The binder covers a broad, mixed surface on a bacterial GIY-YIG nuclease family protein: the edge of a strand, charged faces of the nearby helices, and a C-terminal stretch carrying a tryptophan. It is an antibody Fv, numbered sequentially along each chain. All structures and effects here come from prediction, and real binding may differ.

Target sequence: MARAFYVYILASETRELYVGITNNLARRLVQHRDGTDPYRYVFRHATTRLVHVETAGEARDAIQREKQLKGWTRRRKLALIEETNPAWDDLTVAWRIL

Starting antibody: VH: QVQLVQSGAEVKKPGSSVKVSCKASGGSIRRFLISWVRQAPGQGLEWMGWILPLLGITNYAQKFQGRVIITADESSNTAYMELNSLKSEDTAVYYCAKNETEEDGGIHRLFLYHLEIWGQGTMVTVSS VL: DIVLTQTPLSLPVSLGDQASISCRSSQSLLASNGNTYLHWYLQKPGQSPKLLIYKVSNRASGVPDRFSGSGSGTDFTLKISRVEAEDLGVYFCSQFVQLYRATFGAGTKLELK

In silico complex, binder last:
């Protein structure tokens, strides 16, 4: 059974952004929201709203994409998010992830 | 060669429910993004929702929220659309269709796709 | 929410005519990767819709080259250089950029007269 990898963007209430990668999005989102990952940017900046998701079948493709996105300017990341999520909806609600 | 084959036509009374099946071949339903689209007689196409079993996620059109349930059964390689509290306005042909997601460097953008593979359609008639 | 407005709703033609169908989007369909996600479907009488053109101008497999798509941003056009009998039916434009729903135009019926 093919594995799935997720490249995602979280946002705070003030739209501070966090780019992440995981092979289990639901579990990772719980960790981000509960503060159970004390070494992560998300815990310190309250970036808990899921605003963008992409998928890959291979870890290396997801890792490369994560690096690419982390290298983008804030303006370019905002454009990516607003292309399909202009209202900045929380995708965990819209897609019934949690 | 992906194919989608739907269950047969149904005649229903108002207030009842219908569950239409969509059996996939040529790939695992787990990996497919499956949309449901309906078309009332003489009318255009109306998107109802989609399911991506791989992620365990669904998305429903606001008009159908609370009345539609889209599911998938991996063991039978079949997606289902259930529509509850039927009204005469729900008389339509119901299609399942596989969305083709944009792939760029091994990355799939879940929202950038088109409906390439369609089922044959299932007529649902709601009459008293 | 993205609205697709097709014109005309009915397009009577003679065989051999050139036909042109318009689709206008309420907002840009240009994605950050430079692609524009506007698609065209043909539904012949009694059949399921079939993909005709994807991403504005790319013909789906088996679609004759008399079909061409064009446009950018919010304004798009489907052209048929010489209408044949097999081209009759209803044409829909579509987008699936907004996360909550696909949007279809109301359709353009290409018919003889």
């Amino acid at each position: 059974m093919a594995r799935a990898f997720y490249v995602y963007i979280l946002a705070s209430e003030t739209r501070e952004l966090y780019v992440g990668i995981t092979n289990n999005l639901a579990r990772r989102l719980v960790q981000h929201r509960d503060g159970t990952d004390p070494y992560r940017y998300v815990f310190r900046h309250a970036t808990t709203r899921l605003v963008h998701v992409e998928t890959a079948g291979e870890a290396r493709d997801a890792i490369q994409r994560e690096k690419q996105l982390k290298g983008w300017t804030r303006r370019r990341k905002l454009a990516l998010i607003e292309e399909t999520n202009p209202a900045w909806d929380d995708l965990t609600v819209a897609w019934r992830i949690l | 060669q992906v194919q989608l084959v739907q269950s047969g036509a149904e005649v229903k009374k108002p207030g009842s429910s219908v569950k239409v099946s969509c059996k996939a071949s040529g790939g695992s339903i787990r990996r497919f993004l499956i949309s449901w689209v309906r078309q009332a007689p003489g009318q255009g196409l109306e998107w109802m929702g989609w399911i991506l079993p791989l992620l365990g996620i669904t998305n429903y059109a606001q008009k159908f929220q609370g009345r539609v349930i889209i599911t998938a059964d991996e063991s039978s390689n079949t997606a289902y659309m259930e529509l509850n509290s039927l009204k005469s306005e729900d008389t339509a042909v119901y299609y399942c269709a596989k969305n083709e997601t944009e792939e760029d460097g091994g990355i799939h953008r879940l929202f950038l796709y088109h409906l390439e593979i369609w089922g044959q359609g299932t007529m649902v008639t709601v009459s008293s | 929410d993205i609205v697709l407005t097709q014109t005309p709703l009915s397009l009577p033609v003679s065989l051999g005519d050139q036909a042109s169908i318009s689709c206008r989007s309420s907002q840009s369909l240009l994605a950050s990767n430079g692609n524009t996600y506007l698609h065209w479907y043909l539904q012949k009488p009694g059949q399921s819709p079939k993909l005709l053109i994807y991403k504005v101008s790319n013909r789906a497999s088996g679609v004759p080259d008399r079909f061409s798509g064009s446009g950018s941003g919010t304004d798009f056009t489907l052209k048929i250089s010489r209408v044949e009998a097999e081209d009759l039916g209803v044409y829909f434009c579509s987008q699936f950029v907004q996360l909550y729903r696909a949007t279809f135009g109301a359709g353009t019926k290409l018919e003889l007269k």

What does light-chain L30E do? The mutant is predicted to bind about as well as the parent sequence, which stays unchanged. Neither leucine nor glutamate makes steady contact with the target from this spot in CDR-L1, so the new charge has no obvious partner.

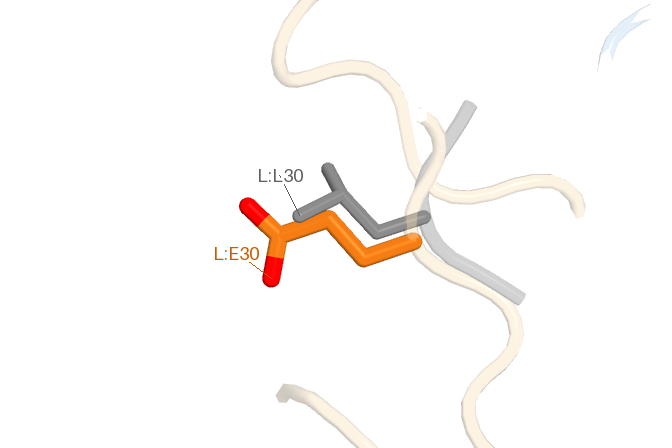
Light-chain L30E, with the old side chain in gray and the new in orange; target residues, blue in these close-ups, are too distant to appear. In every panel, a dashed line is a polar contact in that particular model; the text follows the consensus of the predictions, so the two can differ.

How about heavy-chain H108R with light-chain A31D and L99A? Predicted binding is far worse, with no reliable placement of the antibody. Heavy-chain H108, in CDR-H3, makes a backbone-to-backbone hydrogen bond with target T55, while the two light-chain residues have no steady contact. That makes H108R a suspect, though the three effects cannot be separated.

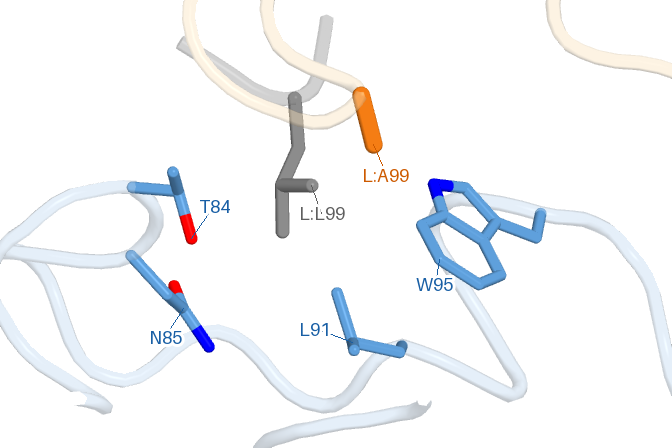
Light-chain L99A with target T84, N85, L91 and W95.

What happens with heavy-chain G106N and H108A? This pair is also predicted to bind far worse, and its docking is uncertain. In the parent sequence, the glycine grazes target T55, A56, G57 and D61. Asparagine may crowd that space, or alanine may support the loop's backbone bond less well.

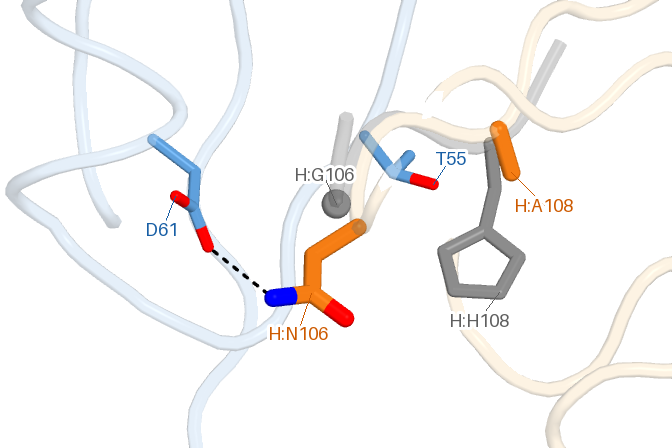
Heavy-chain G106N and H108A beside target T55 and D61.

And heavy-chain H108I alone? It is predicted to bind better and becomes the parent sequence. The backbone hydrogen bond to target T55 remains, so the contacts do not explain the gain. Isoleucine branches close to the backbone and favors an extended shape, which may suit pairing with the target's strand.

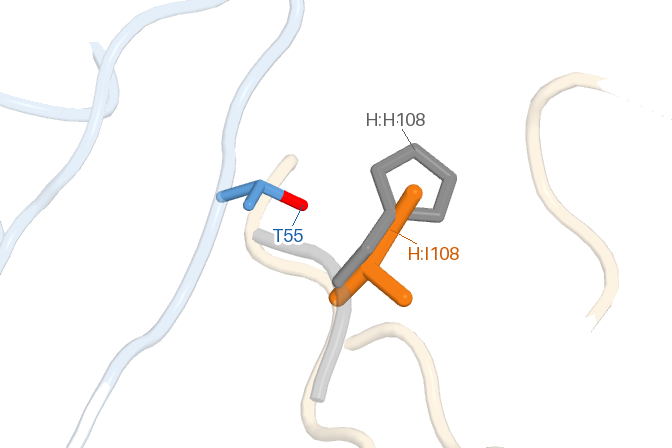
Heavy-chain H108I next to target T55.

What comes of heavy-chain L55F with light-chain Q98D and Y100K? The model expects far worse binding and cannot settle on a complex. The CDR-H2 leucine had rested against target Y6 and T55. In CDR-L3, Q98 had hydrogen-bonded to the backbone of target T84 and N85, and Y100 had leaned on target A94. Two charges arriving at these uncharged contacts could be costly.

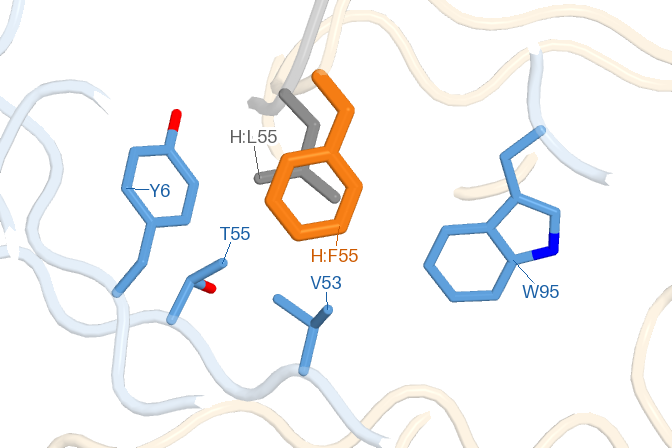
Heavy-chain L55F among target Y6, V53, T55 and W95.

How does heavy-chain L55F fare alongside R30N and Y113S in the same chain? The mutant is predicted to bind worse. The phenylalanine keeps target Y6 and T55 and adds A4, but the other two mutations give up glancing contacts: heavy-chain R30 with target M1 and A2, and heavy-chain Y113 with target E83. The antibody still docks, suggesting that L55F was not solely responsible for the previous result.

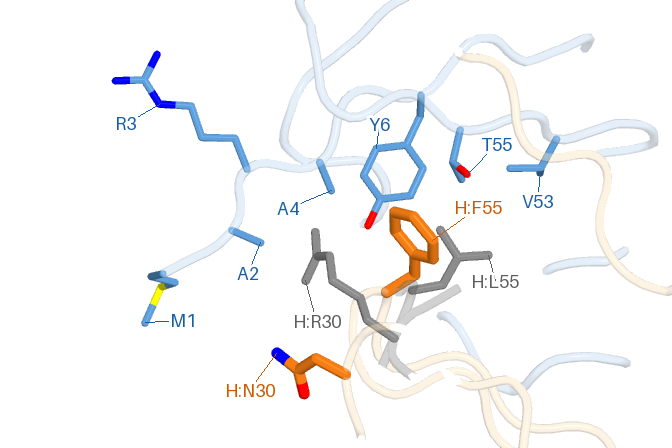
Heavy-chain L55F and R30N near target M1, A2, A4, Y6 and T55.

What about heavy-chain R109Y with light-chain Q98Y and Y100N? Binding is predicted to be far worse, with no trustworthy arrangement of the partners. Heavy-chain R109 lies against target E54 and forms a salt bridge with E83, despite the target's positive R65 nearby. Tyrosine cannot supply that charge, although disturbing both CDR-L3 contacts may matter as much.

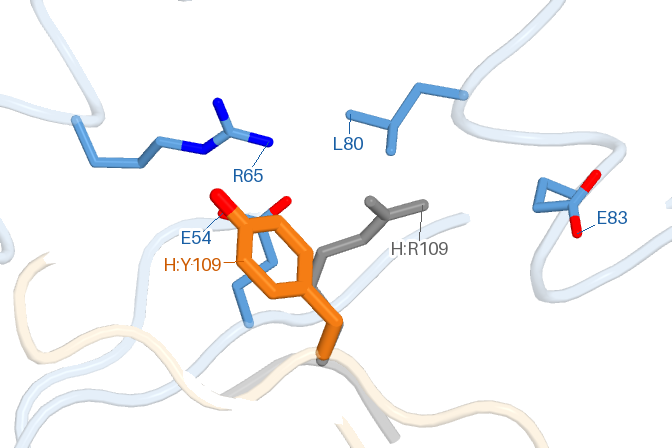
Heavy-chain R109Y with target E54, R65, L80 and E83.

What is the effect of heavy-chain G106F by itself? This single mutation is predicted to bind far worse, leaving the docking unresolved. The glycine passes close to target T55 through G57 and D61. Together with the asparagine mutant, this suggests that the loop has little room for a side chain here, or needs glycine's backbone freedom.

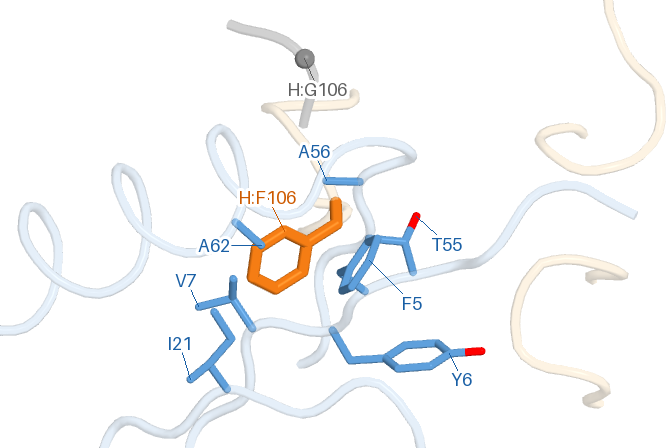
Heavy-chain G106F with target Y6, V7, T55, A56 and A62.

Where do heavy-chain I107H, I108L and Y113L lead? To far worse predicted binding, again without a dependable complex. Heavy-chain I107 sits against target E54, D61 and R65, where it can cover the nonpolar parts of charged side chains. Histidine may fit poorly there, and leucine at heavy-chain 108 lacks isoleucine's branching near the backbone. Neither explanation is tested separately from Y113L.

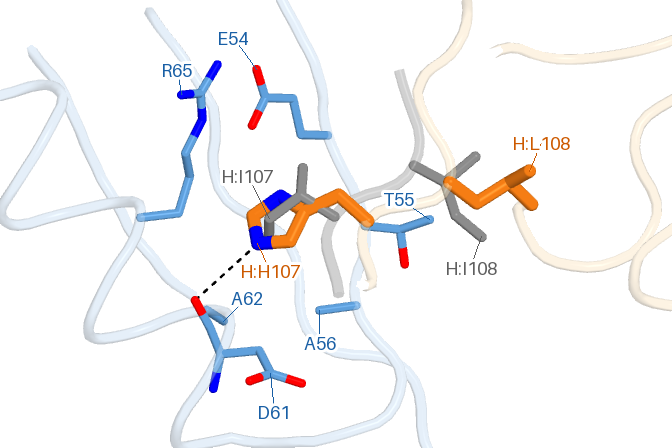
Heavy-chain I107H and I108L facing target E54, T55, D61 and R65.

What does heavy-chain G105W change? The mutant is predicted to bind worse. Tryptophan only skims target D61, just as glycine did, so its bulk buys no new packing. Light-chain S32 even gains hydrogen bonds to target E83. The contacts leave the loss unexplained, though a less flexible loop is one possibility.

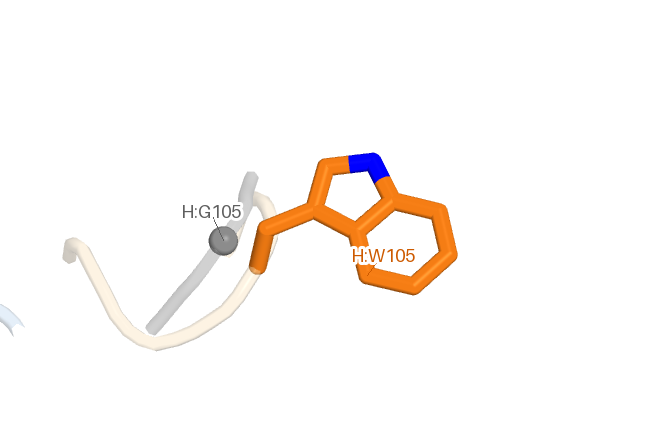
Heavy-chain G105W, with no target residue near enough to draw.

How do heavy-chain I57T and light-chain Q98R perform? Together they are predicted to bind better, and both join the parent sequence. Where isoleucine lay against target W95, threonine hydrogen-bonds to that residue's backbone and rests on target R96. Heavy-chain L52 now meets W95, and heavy-chain L55 reaches target I97 while leaving T55.

The arginine gives up glutamine's bonds to target T84 and N85 and only brushes A87 and D89. A closer fit around the target's tail may account for the gain, but neither mutation can claim it alone.

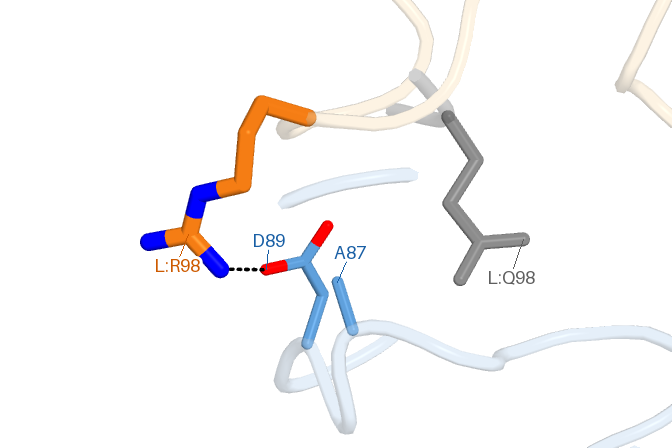
Light-chain Q98R near target A87 and D89.

What follows from heavy-chain I107L and light-chain Y100F? The prediction is for worse binding. Leucine keeps target E54, D61 and R65 and adds T55 and A56, so touching more residues is no guarantee of improvement. Phenylalanine retains target L91 and W95 and adds A94, but loses the tyrosine's hydrogen bond to the backbone of target T84. The missing hydroxyl or the altered branching could be responsible.

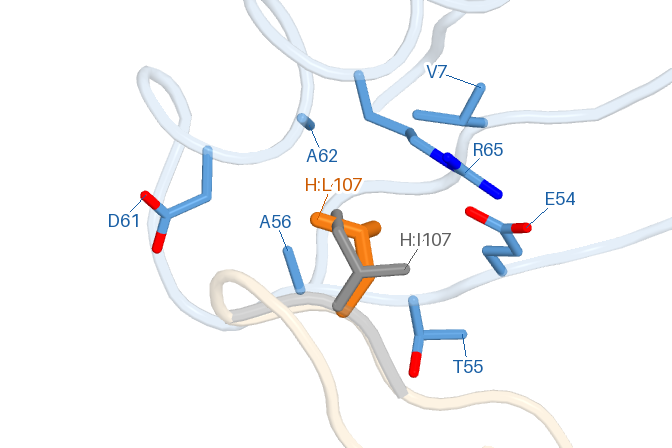
Heavy-chain I107L with target E54, T55, A56, D61 and R65.

How does heavy-chain E100A turn out? It is predicted to bind worse, although neither side chain steadily touches the target. Contacts shift elsewhere: heavy-chain N59 trades target R96 for a bond to the A94 backbone, and light-chain L99 loses its packing against target D89. The glutamate may help shape CDR-H3, but the contacts offer no direct explanation.

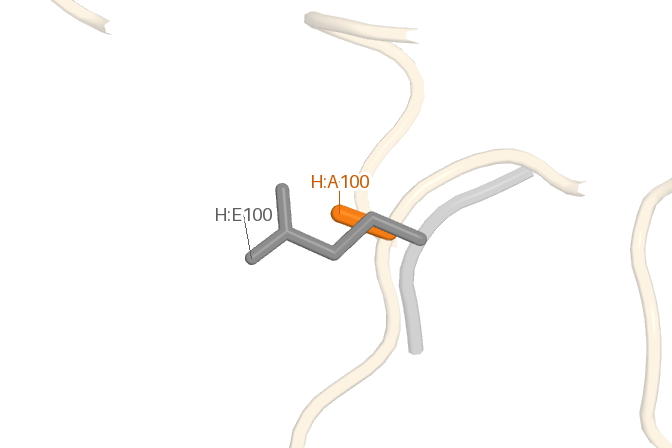
Heavy-chain E100A, with no target residue within drawing range.

What about heavy-chain W50F and L54I with light-chain L99I? This mutant is predicted to bind better and takes over as the parent sequence. The smaller ring at heavy-chain 50 still meets target W95. Heavy-chain I54 keeps target T55, adds A4, and swaps packing against Y6 for a backbone hydrogen bond. Light-chain I99 preserves its backbone bond and packing with target D89 and also reaches A94. These modest reshapings keep their hydrophobic character and plausibly refine the fit, with the credit shared.

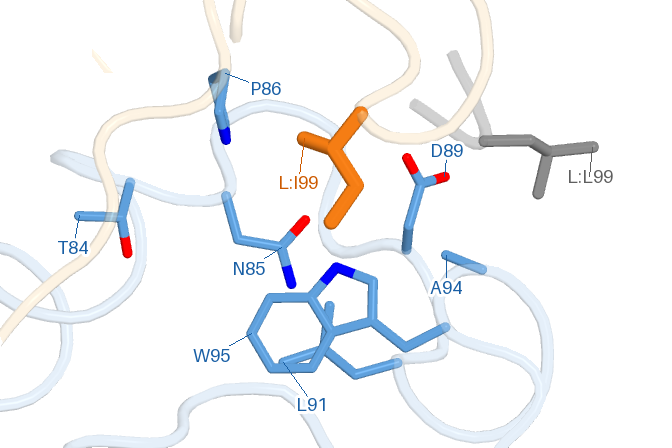
Light-chain L99I among target D89, L91, A94 and W95.

What do heavy-chain R30E and E103P with light-chain Y100K do? They are predicted to bind far worse, and no convincing complex emerges. Heavy-chain R30 had hydrogen-bonded to the backbone of target A2, which glutamate cannot do in the same way. Proline could constrain CDR-H3, though heavy-chain E103 had no steady contact. Lysine removes the light-chain ring lying against target D89 and A94. Every mutant replacing that tyrosine is predicted to bind worse, but each carries other mutations too.

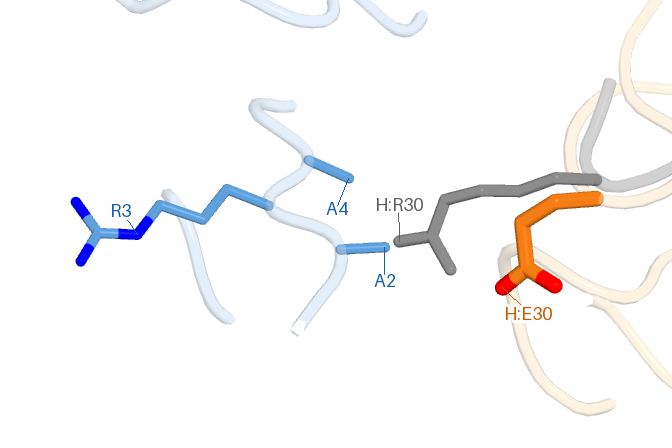
Heavy-chain R30E beside target A2, R3 and A4.

The best design carries heavy-chain W50F, L54I, I57T and H108I with light-chain Q98R and L99I. It is predicted to bind far better than the starting antibody, with a confidently modelled interface.

Its sequence: VH: QVQLVQSGAEVKKPGSSVKVSCKASGGSIRRFLISWVRQAPGQGLEWMGFILPILGTTNYAQKFQGRVIITADESSNTAYMELNSLKSEDTAVYYCAKNETEEDGGIIRLFLYHLEIWGQGTMVTVSS VL: DIVLTQTPLSLPVSLGDQASISCRSSQSLLASNGNTYLHWYLQKPGQSPKLLIYKVSNRASGVPDRFSGSGSGTDFTLKISRVEAEDLGVYFCSQFVRIYRATFGAGTKLELK

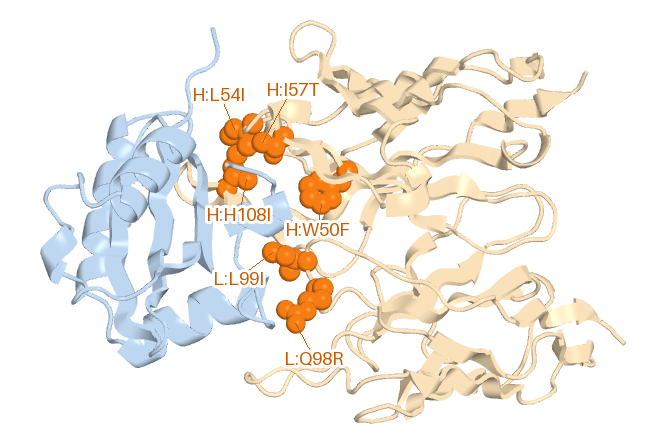
The final complex, with the target in pale blue, the antibody in pale orange and the mutated side chains as orange spheres.

The predictions favor a binder that grips both the target's strand edge and its tail. At the strand, heavy-chain I108 pairs its backbone with target T55, while heavy-chain I107 covers target E54, D61 and R65. At the tail, heavy-chain F50, L52, L55, L110 and L112 give target W95 hydrophobic company, and the small polar heavy-chain T57 and N59 bond to the neighboring backbone. Light-chain I99 and Y100 cover target D89 and A94. Arginines suit the acidic residues, with heavy-chain R109 bridging to target E83 and light-chain R98 to target D89.

The clearest things to avoid are bulk at heavy-chain G106 and G105 and trimming heavy-chain E100 to alanine, even though these residues touch the target little or not at all. More tentatively, the predictions favor keeping light-chain Y100, heavy-chain R109 and both isoleucines at heavy-chain 107 and 108.